The target is the winged helix-turn-helix DNA-binding domain protein of the HrcA transcription repressor type from Vulcanisaeta.

Target sequence: MESSYDSRIRSIMQALHSLAAIDRERAIKLEDLARIVGMGVDDVKNVINKLKTLGYVNVTNDSVHLTSTAIIKLSSIYC

Starting nanobody, numbered sequentially along the chain: EVKLVESGGGLVQPGGSLRLSCAASGSIIDFLSMGWYRQTPGKQRDLVADINIVGEINYGDSVKGRFTISRDNTKNTVYLQMNSLKPEDTAVYYCYGSDFGGREYWGQGTQVTVSS

The two are predicted to dock like this:
Amino acid sequence: MESSYDSRIRSIMQALHSLAAIDRERAIKLEDLARIVGMGVDDVKNVINKLKTLGYVNVTNDSVHLTSTAIIKLSSIYC
Amino acid sequence: EVKLVESGGGLVQPGGSLRLSCAASGSIIDFLSMGWYRQTPGKQRDLVADINIVGEINYGDSVKGRFTISRDNTKNTVYLQMNSLKPEDTAVYYCYGSDFGGREYWGQGTQVTVSS
């Protein structure tokens, strides 16, 4: 059974991939991402910080995009 | 094709220990969650333990304090250290994983038998 935390990670990663947030130019503001996935901004920040530490995302000026490594690993899963 | 392969099962006396391992082979994907379920004949698979990529752990009530799950994200490998084994722990133990897209993957299972 999927945990609530797993569901939030999955929603965020799927949204970033679907929106083509793949570099700094295409990065998504955390407030916009929160609205898109239906989460509070602080909850999104918490998850994003953990994903940043794991190397899945980069964060700049309250915006987030997938790392090159994450794009490669996710491409076969989401497409 | 992703395949989960269990190892470490076997026959052990009550009070003994076993360590199960499960590794992904084939195309390398990241698992959001990995873990172990067990099943005895005629019963549903029950959660033994799971651990997600950020280290959140859940244990089944009957194994808390005796079993320890751990994960090596760099190897896509999950481990289950089973201590103080009891006859009621006898079951087929299945490795499972879920990816970031929500697909579930199951191993073929490994038999653990706790008997005198």
């Amino acid at each position: 059974m999927e945990s609530s935390y797993d569901s939030r990670i999955r929603s965020i990663m799927q949204a970033l991939h679907s929106l083509a947030a793949i570099d700094r130019e295409r990065a998504i503001k955390l407030e916009d991402l929160a609205r898109i996935v239906g989460m509070g901004v602080d909850d999104v920040k918490n998850v994003i910080n953990k994903l940043k530490t794991l190397g899945y995302v980069n964060v700049t000026n309250d915006s987030v995009h997938l790392t090159s490594t994450a794009i490669i690993k996710l491409s076969s899963i989401y497409c | 094709e992703v395949k989960l392969v269990e190892s470490g099962g076997g026959l052990v006396q009550p009070g003994g220990s076993l360590r199960l391992s499960c590794a992904a082979s084939g195309s390398i994907i990241d698992f959001l969650s990995m873990g172990w379920y067990r099943q005895t004949p005629g019963k549903q698979r029950d959660l033994v333990a799971d651990i997600n990529i950020v280290g959140e752990i859940n244990y089944g009530d009957s194994v808390k304090g005796r079993f320890t799950i751990s994960r090596d994200n760099t190897k896509n490998t999950v481990y289950l250290q089973m201590n103080s084994l009891k006859p009621e722990d006898t079951a087929v133990y299945y490795c499972y994983g879920s990816d970031f897209g929500g697909r579930e993957y199951w191993g073929q299972g490994t038999q653990v038998t706790v008997s005198s």

All structures here are modeled, so every effect on binding is a prediction rather than a measurement.

## Design 1: positions 100 and 102

What happens when the binder's CDR3 changes Phe100 to Tyr and Gly102 to Asp? Phe100 rests against the target's Ile9, Met13 and Tyr56 and hydrogen-bonds through backbone to Arg10, which Gly102 only grazes.

The design comes out behind in the prediction. Asp102 forms a salt bridge with the target's Arg10, while Tyr100 trades Tyr56 for Leu74 and adds backbone hydrogen bonds. These gains leave the setback unexplained.

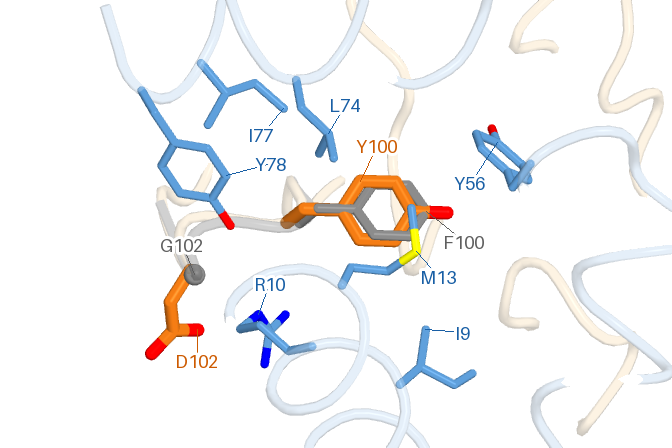
Phe100 to Tyr and Gly102 to Asp near the target's Arg10, Met13 and Tyr56, with old side chains gray, new ones orange and target residues blue. Throughout, dashed lines are the polar contacts of just the one model drawn; some don't hold up in repeat predictions, and the text doesn't count them.

## Design 2: positions 52, 56 and 100

How does the starting binder take Asn52 to Asp, Glu56 to Ile and Phe100 to Leu? Asn52 hydrogen-bonds to the target's Asp6, Glu56 lies against Tyr5, and Phe100 touches Ile9, Met13 and Tyr56.

It is expected to be a weaker binder. Asp52 bonds to the target's Ser3 instead and puts a negative charge beside Asp6. Ile56 finds no steady partner, and Leu100 reaches Leu74 but loses Ile9 and Met13. Both repulsion and poorer packing may contribute.

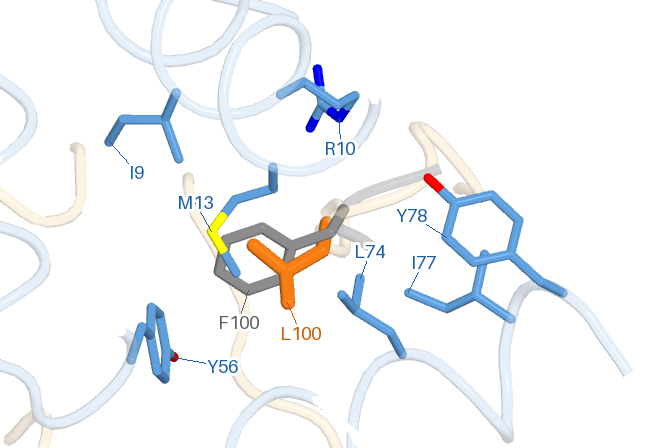
Phe100 to Leu among the target's Ile9, Met13, Tyr56 and Leu74.

## Design 3: positions 29, 56 and 58

What follows from Ile29 to Ser, Glu56 to Val and Asn58 to Arg? Of these binder residues, only Glu56 has steady contact, touching the target's Tyr5 near the similarly charged Asp6.

This combination comes out ahead in the prediction and becomes the working design. Ser29 meets the target's Ile77, Val56 keeps Tyr5 without the charge, and Arg58 touches Ser3 and hydrogen-bonds to the Met1 backbone. Any of the three could be helping.

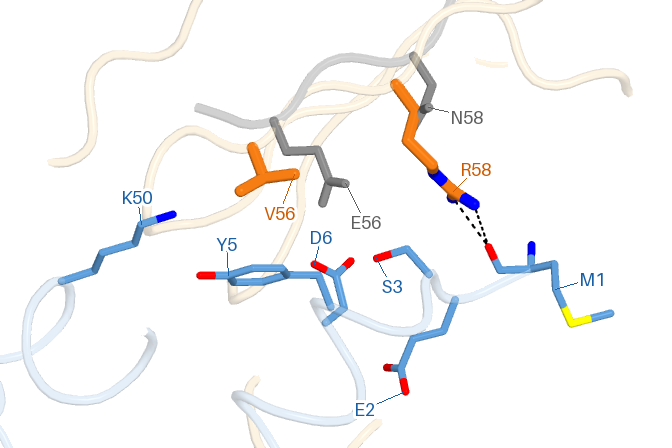
Glu56 to Val and Asn58 to Arg near the target's Met1, Ser3, Tyr5 and Asp6.

## Design 4: positions 29, 101 and 102

How do Ser29 to Phe, Gly101 to Phe and Gly102 to Arg fare? The binder's Ser29 touches the target's Ile77. Both glycines skim Arg10, and Gly101 also brushes Gln14, Ile77 and Tyr78.

The design falls far behind in the prediction. Phe101 covers the target's Leu74, Ile77 and Tyr78, and Arg102 pairs with Glu2 but sits near the positive Arg10. Phe29 has no lasting contact, and the binder's Leu32 loses Asp6, Ile9 and Arg10, suggesting that the added bulk shifts the loops.

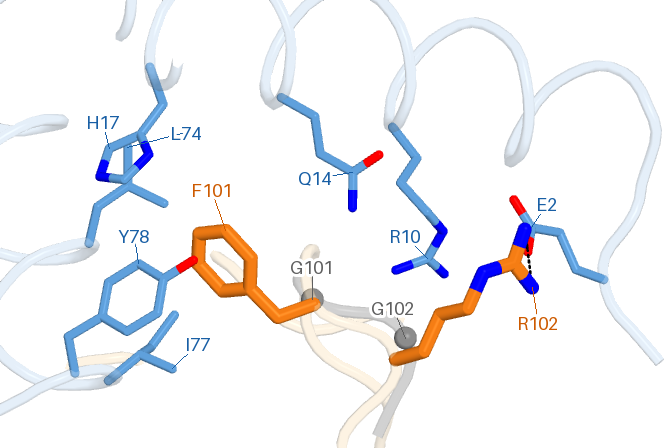
Gly101 to Phe and Gly102 to Arg near the target's Glu2, Arg10, Ile77 and Tyr78.

## Design 5: positions 30, 33 and 101

What if Gly101 to Phe comes with Asp30 to Asn and Ser33 to Gly? The binder's Asp30 has a salt bridge to the target's Lys73 and a hydrogen bond to Tyr56. Ser33 bonds to Asp6, while Gly101 makes only glancing contacts.

A much weaker binder is expected, and the model cannot place it reliably. Asn lacks the charge for a salt bridge and Gly has no hydroxyl, but the separate costs are unknown.

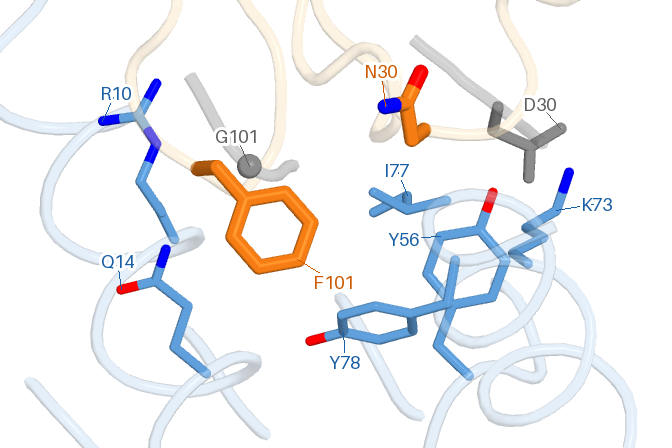
Gly101 to Phe and Asp30 to Asn with the target's Tyr56, Lys73, Ile77 and Tyr78.

## Design 6: positions 29 and 54

Do Ser29 to Thr and Val54 to Leu make a difference? The binder's Ser29 contacts the target's Ile77, and Val54 sits among Tyr5, Ile9, Lys50 and Leu54.

The prediction is about level, and the working design stays. Thr29 keeps the target's Ile77, and the new leucine keeps Tyr5, Ile9 and Lys50 but loses the target's Leu54. Neither conservative replacement reaches anything new.

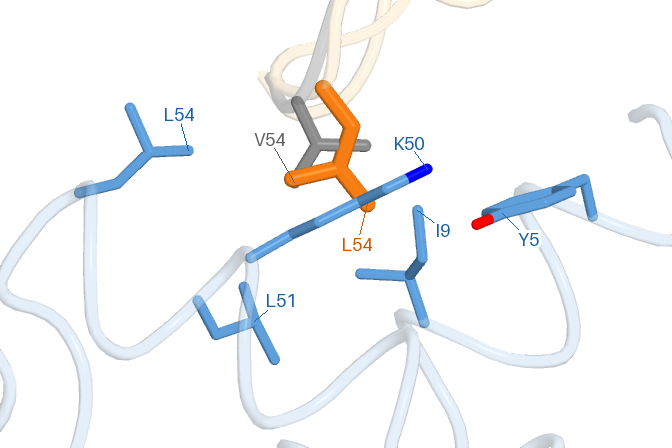
Val54 to Leu among the target's Tyr5, Ile9, Lys50 and Leu54.

## Design 7: positions 54 and 57

What about Val54 to Phe with Ile57 to Thr? The binder's Val54 touches the target's Tyr5, Ile9, Lys50 and Leu54, while Ile57 has no steady partner.

This is expected to be a stronger binder, and both replacements enter the working design. Phe54 keeps those neighbors and adds the target's Val47 and Leu51, while the binder's Ile53 regains the target's Leu54. Thr57 makes no lasting contact, so the likeliest reason is that the ring fills a hydrophobic pocket more completely.

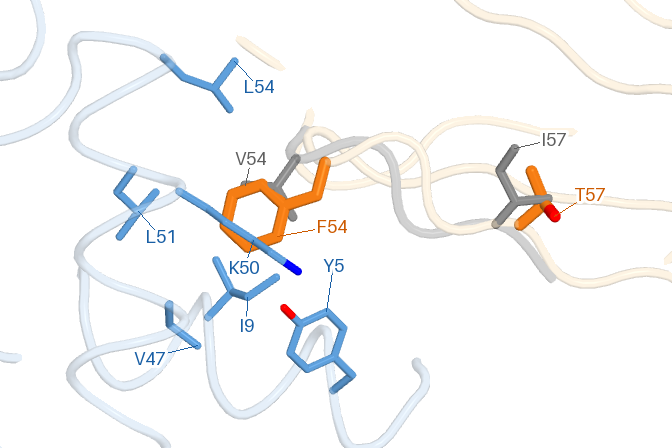
Val54 to Phe and Ile57 to Thr, with the target's Tyr5, Ile9, Val47 and Leu51.

## Design 8: positions 32 and 101

Where do Leu32 to Asn and Gly101 to Met lead? The binder's Leu32 lies across the target's Asp6, Ile9 and Arg10, and Gly101 grazes Arg10, Ile77 and Tyr78.

The pair comes out behind in the prediction. Asn32 bonds to the target's Asp6 backbone but loses Arg10, and Met101 engages Gln14, Ile77 and Tyr78. The binder's Asp99 and Phe100 both lose their backbone hydrogen bonds to Arg10, which may outweigh the gains.

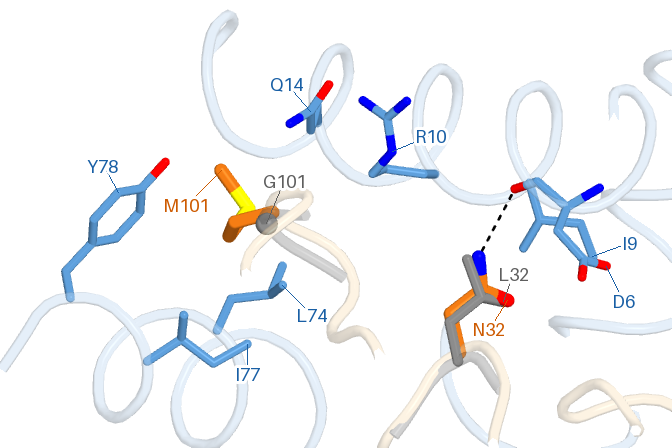
Leu32 to Asn and Gly101 to Met near the target's Asp6, Arg10, Gln14 and Tyr78.

## Design 9: positions 52 and 54

How does CDR2 respond to Asn52 to Lys and Phe54 to Leu? The binder's Asn52 hydrogen-bonds to the target's Asp6, and Phe54 occupies the pocket reaching Val47 and Leu51.

The prediction puts this design far behind, with no dependable binding arrangement. Lysine complements the target's Asp6 in charge but may be too long here, and leucine probably fills less of the pocket.

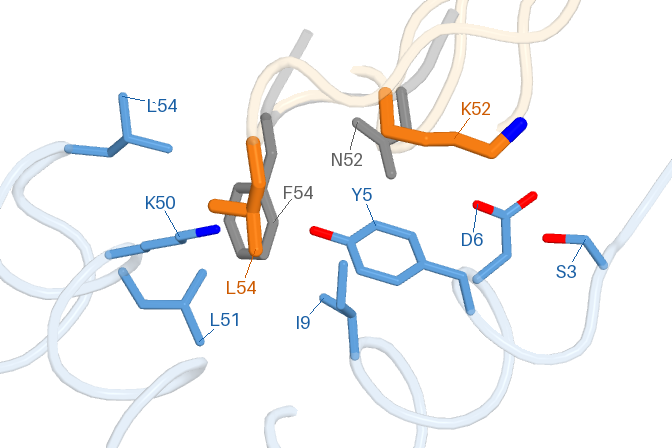
Phe54 to Leu and Asn52 to Lys near the target's Tyr5, Asp6, Ile9 and Leu51.

## Design 10: positions 32 and 58

What comes of Leu32 to Thr and Arg58 to Pro? The binder's Leu32 covers the target's Asp6, Ile9 and Arg10, while Arg58 holds Met1 and Ser3.

The result is expected to be a much weaker binder, and its position on the target is uncertain. Threonine offers less hydrophobic surface. Proline cannot donate arginine's hydrogen bond and may distort the backbone.

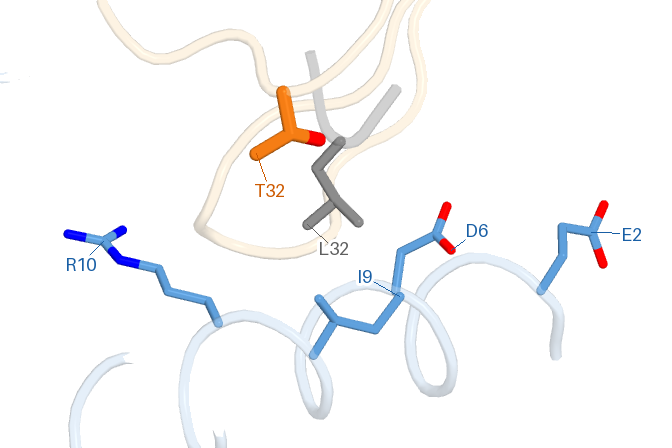
Leu32 to Thr beside the target's Asp6, Ile9 and Arg10.

## Design 11: positions 33 and 104

Does anything change with Ser33 to Val and Glu104 to His? The binder's Ser33 now only brushes the target's Asp6, and Glu104 has no steady contact.

The design comes out ahead in the prediction, and both replacements are carried forward. Val33 settles against the target's Asp6, and the binder's Ser98 gains a hydrogen bond to Arg10. A snugger fit may explain this, though His104, still without a partner, could act indirectly.

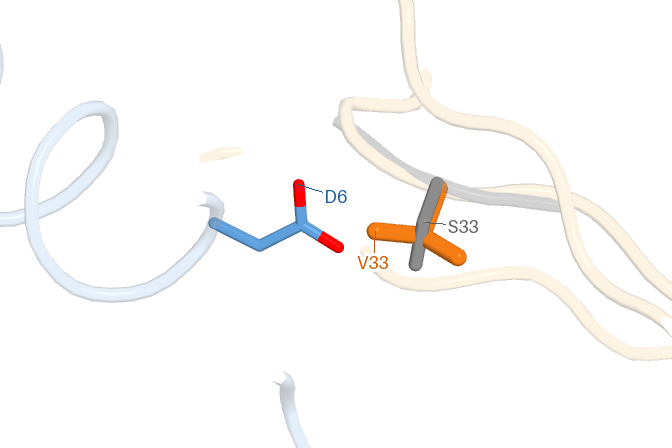
Ser33 to Val beside the target's Asp6.

## Design 12: positions 58 and 101

How do two aromatic replacements, Arg58 to Phe and Gly101 to Tyr, turn out? The binder's Arg58 contacts the target's Met1 and Ser3, and Gly101 skims Arg10, Gln14, Ile77 and Tyr78.

They land far behind in the prediction. Tyr101 touches the target's Gln14 and Tyr78 and hydrogen-bonds to His17, but Phe58 holds nothing steadily. Losing the arginine's contacts may be costly, as may stiffening CDR3 by removing a glycine.

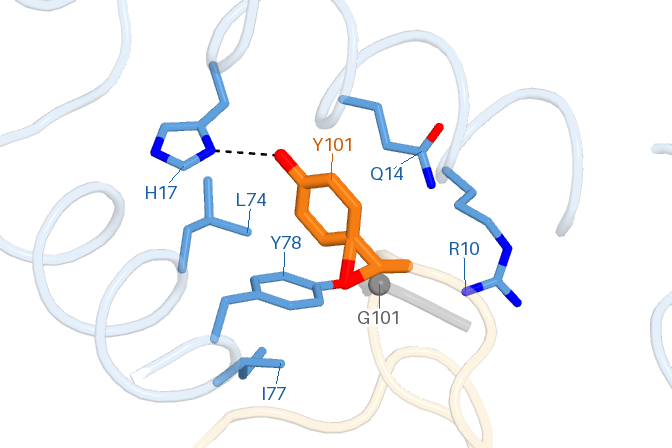
Gly101 to Tyr near the target's Gln14, His17 and Tyr78.

## Design 13: positions 54 and 58

What if Phe54 to Val and Arg58 to Asn restore two starting residues? The binder's Phe54 sits in the target's hydrophobic pocket, and Arg58 reaches Met1 and Ser3.

A much weaker binder is expected. Val54 loses the target's Tyr5, Val47 and Leu51, Asn58 has no steady partner, and the binder's Asn52 and Ile53 also lose some packing. The shorter side chains seem to loosen CDR2 as a whole.

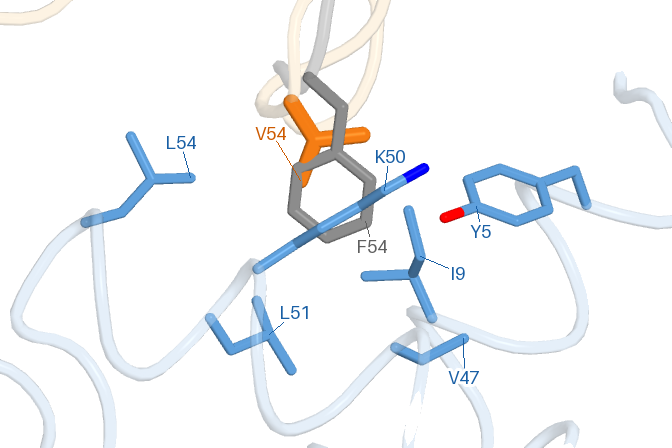
Phe54 to Val among the target's Tyr5, Ile9, Val47 and Leu51.

## Design 14: positions 56 and 58

And if Arg58 to Asn is paired with Val56 to Glu? The binder's Val56 only grazes the target's Tyr5, while Arg58 engages Met1 and Ser3.

This comes out behind in the prediction, though by less than design 13. Glu56 gains firmer contact with the target's Tyr5 and a salt bridge to Lys50, but Asn58 again holds nothing. The shared replacement suggests that Arg58 matters, and the smaller loss is consistent with a benefit from keeping Phe54.

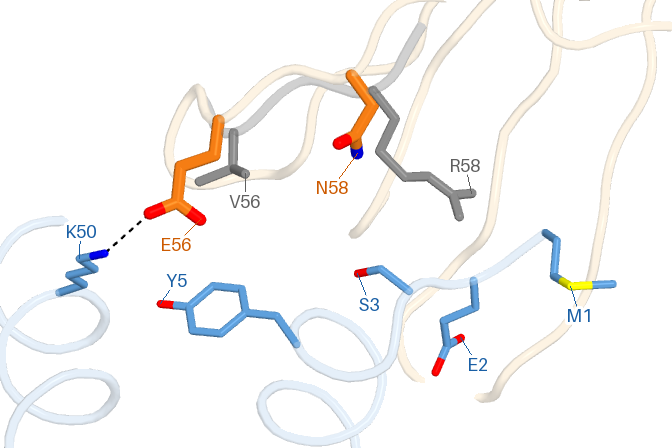
Val56 to Glu and Arg58 to Asn near the target's Met1, Ser3, Tyr5 and Lys50.

## Design 15: positions 29, 53 and 100

What is the effect of Ser29 to Gln, Ile53 to Val and Phe100 to Gln? The binder's Ser29 touches the target's Ile77, Ile53 meets Leu54 and Tyr56, and Phe100 rests against Met13, Tyr56 and Leu74.

The design drops far behind in the prediction and has no trustworthy placement. Exchanging a ring for a polar amide and shortening Ile53 probably both reduce hydrophobic contact, although Gln29 may contribute too.

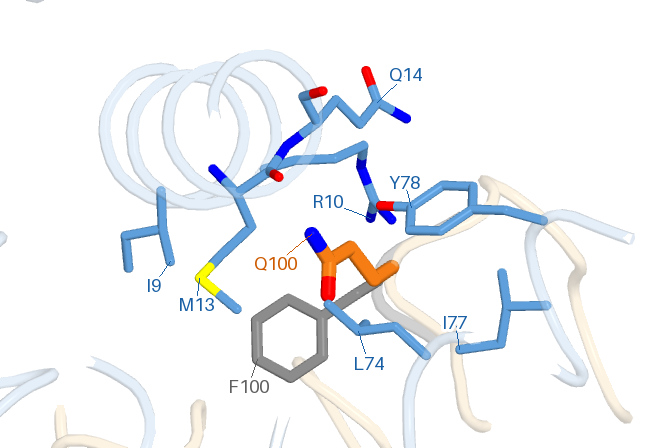
Phe100 to Gln, with the variant overlaid on the earlier design's pose, near the target's Ile9, Met13 and Leu74.

## Design 16: positions 32 and 33

How does CDR1 take Leu32 to Tyr and Val33 to Arg? Both binder residues touch the target's Asp6, and Leu32 also reaches Ile9 and Arg10.

It is expected to be a much weaker binder. Tyr32 hydrogen-bonds to the target's Asp6 and Arg33 forms a salt bridge with it. However, position 32 loses Arg10, and the binder's Asn52, Phe54 and Arg58 each lose a packing contact, suggesting that the larger residues crowd the interface.

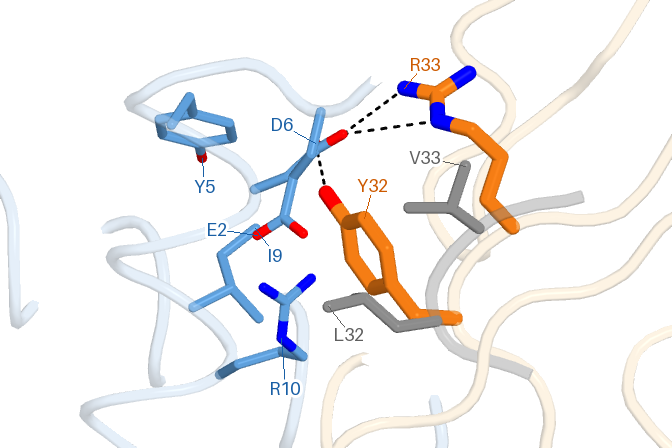
Leu32 to Tyr and Val33 to Arg near the target's Asp6, Ile9 and Arg10.

## What the predictions favor

Design 11 is the best overall, with a confidently modeled interface, and is expected to be a much stronger binder than the start. It carries Ile29 to Ser, Ser33 to Val, Val54 to Phe, Glu56 to Val, Ile57 to Thr, Asn58 to Arg and Glu104 to His.

Final sequence: EVKLVESGGGLVQPGGSLRLSCAASGSISDFLVMGWYRQTPGKQRDLVADINIFGVTRYGDSVKGRFTISRDNTKNTVYLQMNSLKPEDTAVYYCYGSDFGGRHYWGQGTQVTVSS

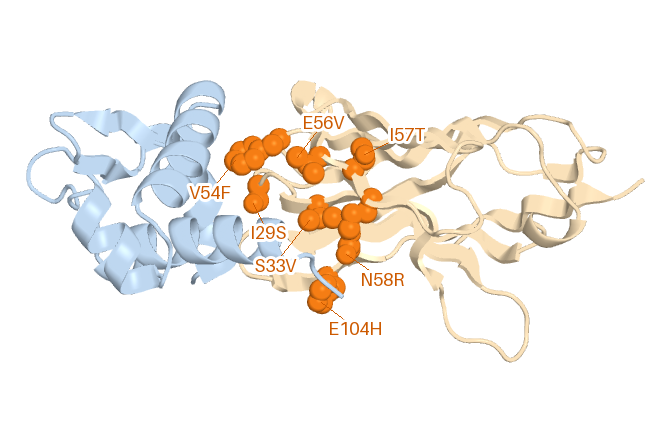
The final complex, with the target pale blue, the binder pale orange and side chains that differ from the start as orange spheres.

No replacement was tried alone, so individual preferences are inferences. The predictions favor a hydrophobic center: the binder's Phe54 in the pocket lined by the target's Tyr5, Ile9, Val47 and Leu51, Phe100 against Met13, Tyr56 and Leu74, Leu32 across Asp6, Ile9 and Arg10, and Ile53 against Leu54 and Tyr56.

Around that center, they favor the binder's acidic Asp30 at the target's Lys73, neutral Asn52 and compact Val33 at Asp6, and long Arg58 reaching Met1. Ser or Thr suits binder position 29, and CDR3 does best with its hydrogen bonds to the target's Arg10 intact.

They argue against replacing the binder's Leu32, Arg58 or Phe100, putting a charge at 33 or 52, or enlarging Gly101 and Gly102. Every design that added a salt bridge came out behind in the prediction, so this target appears to reward close fit more than extra charge pairs.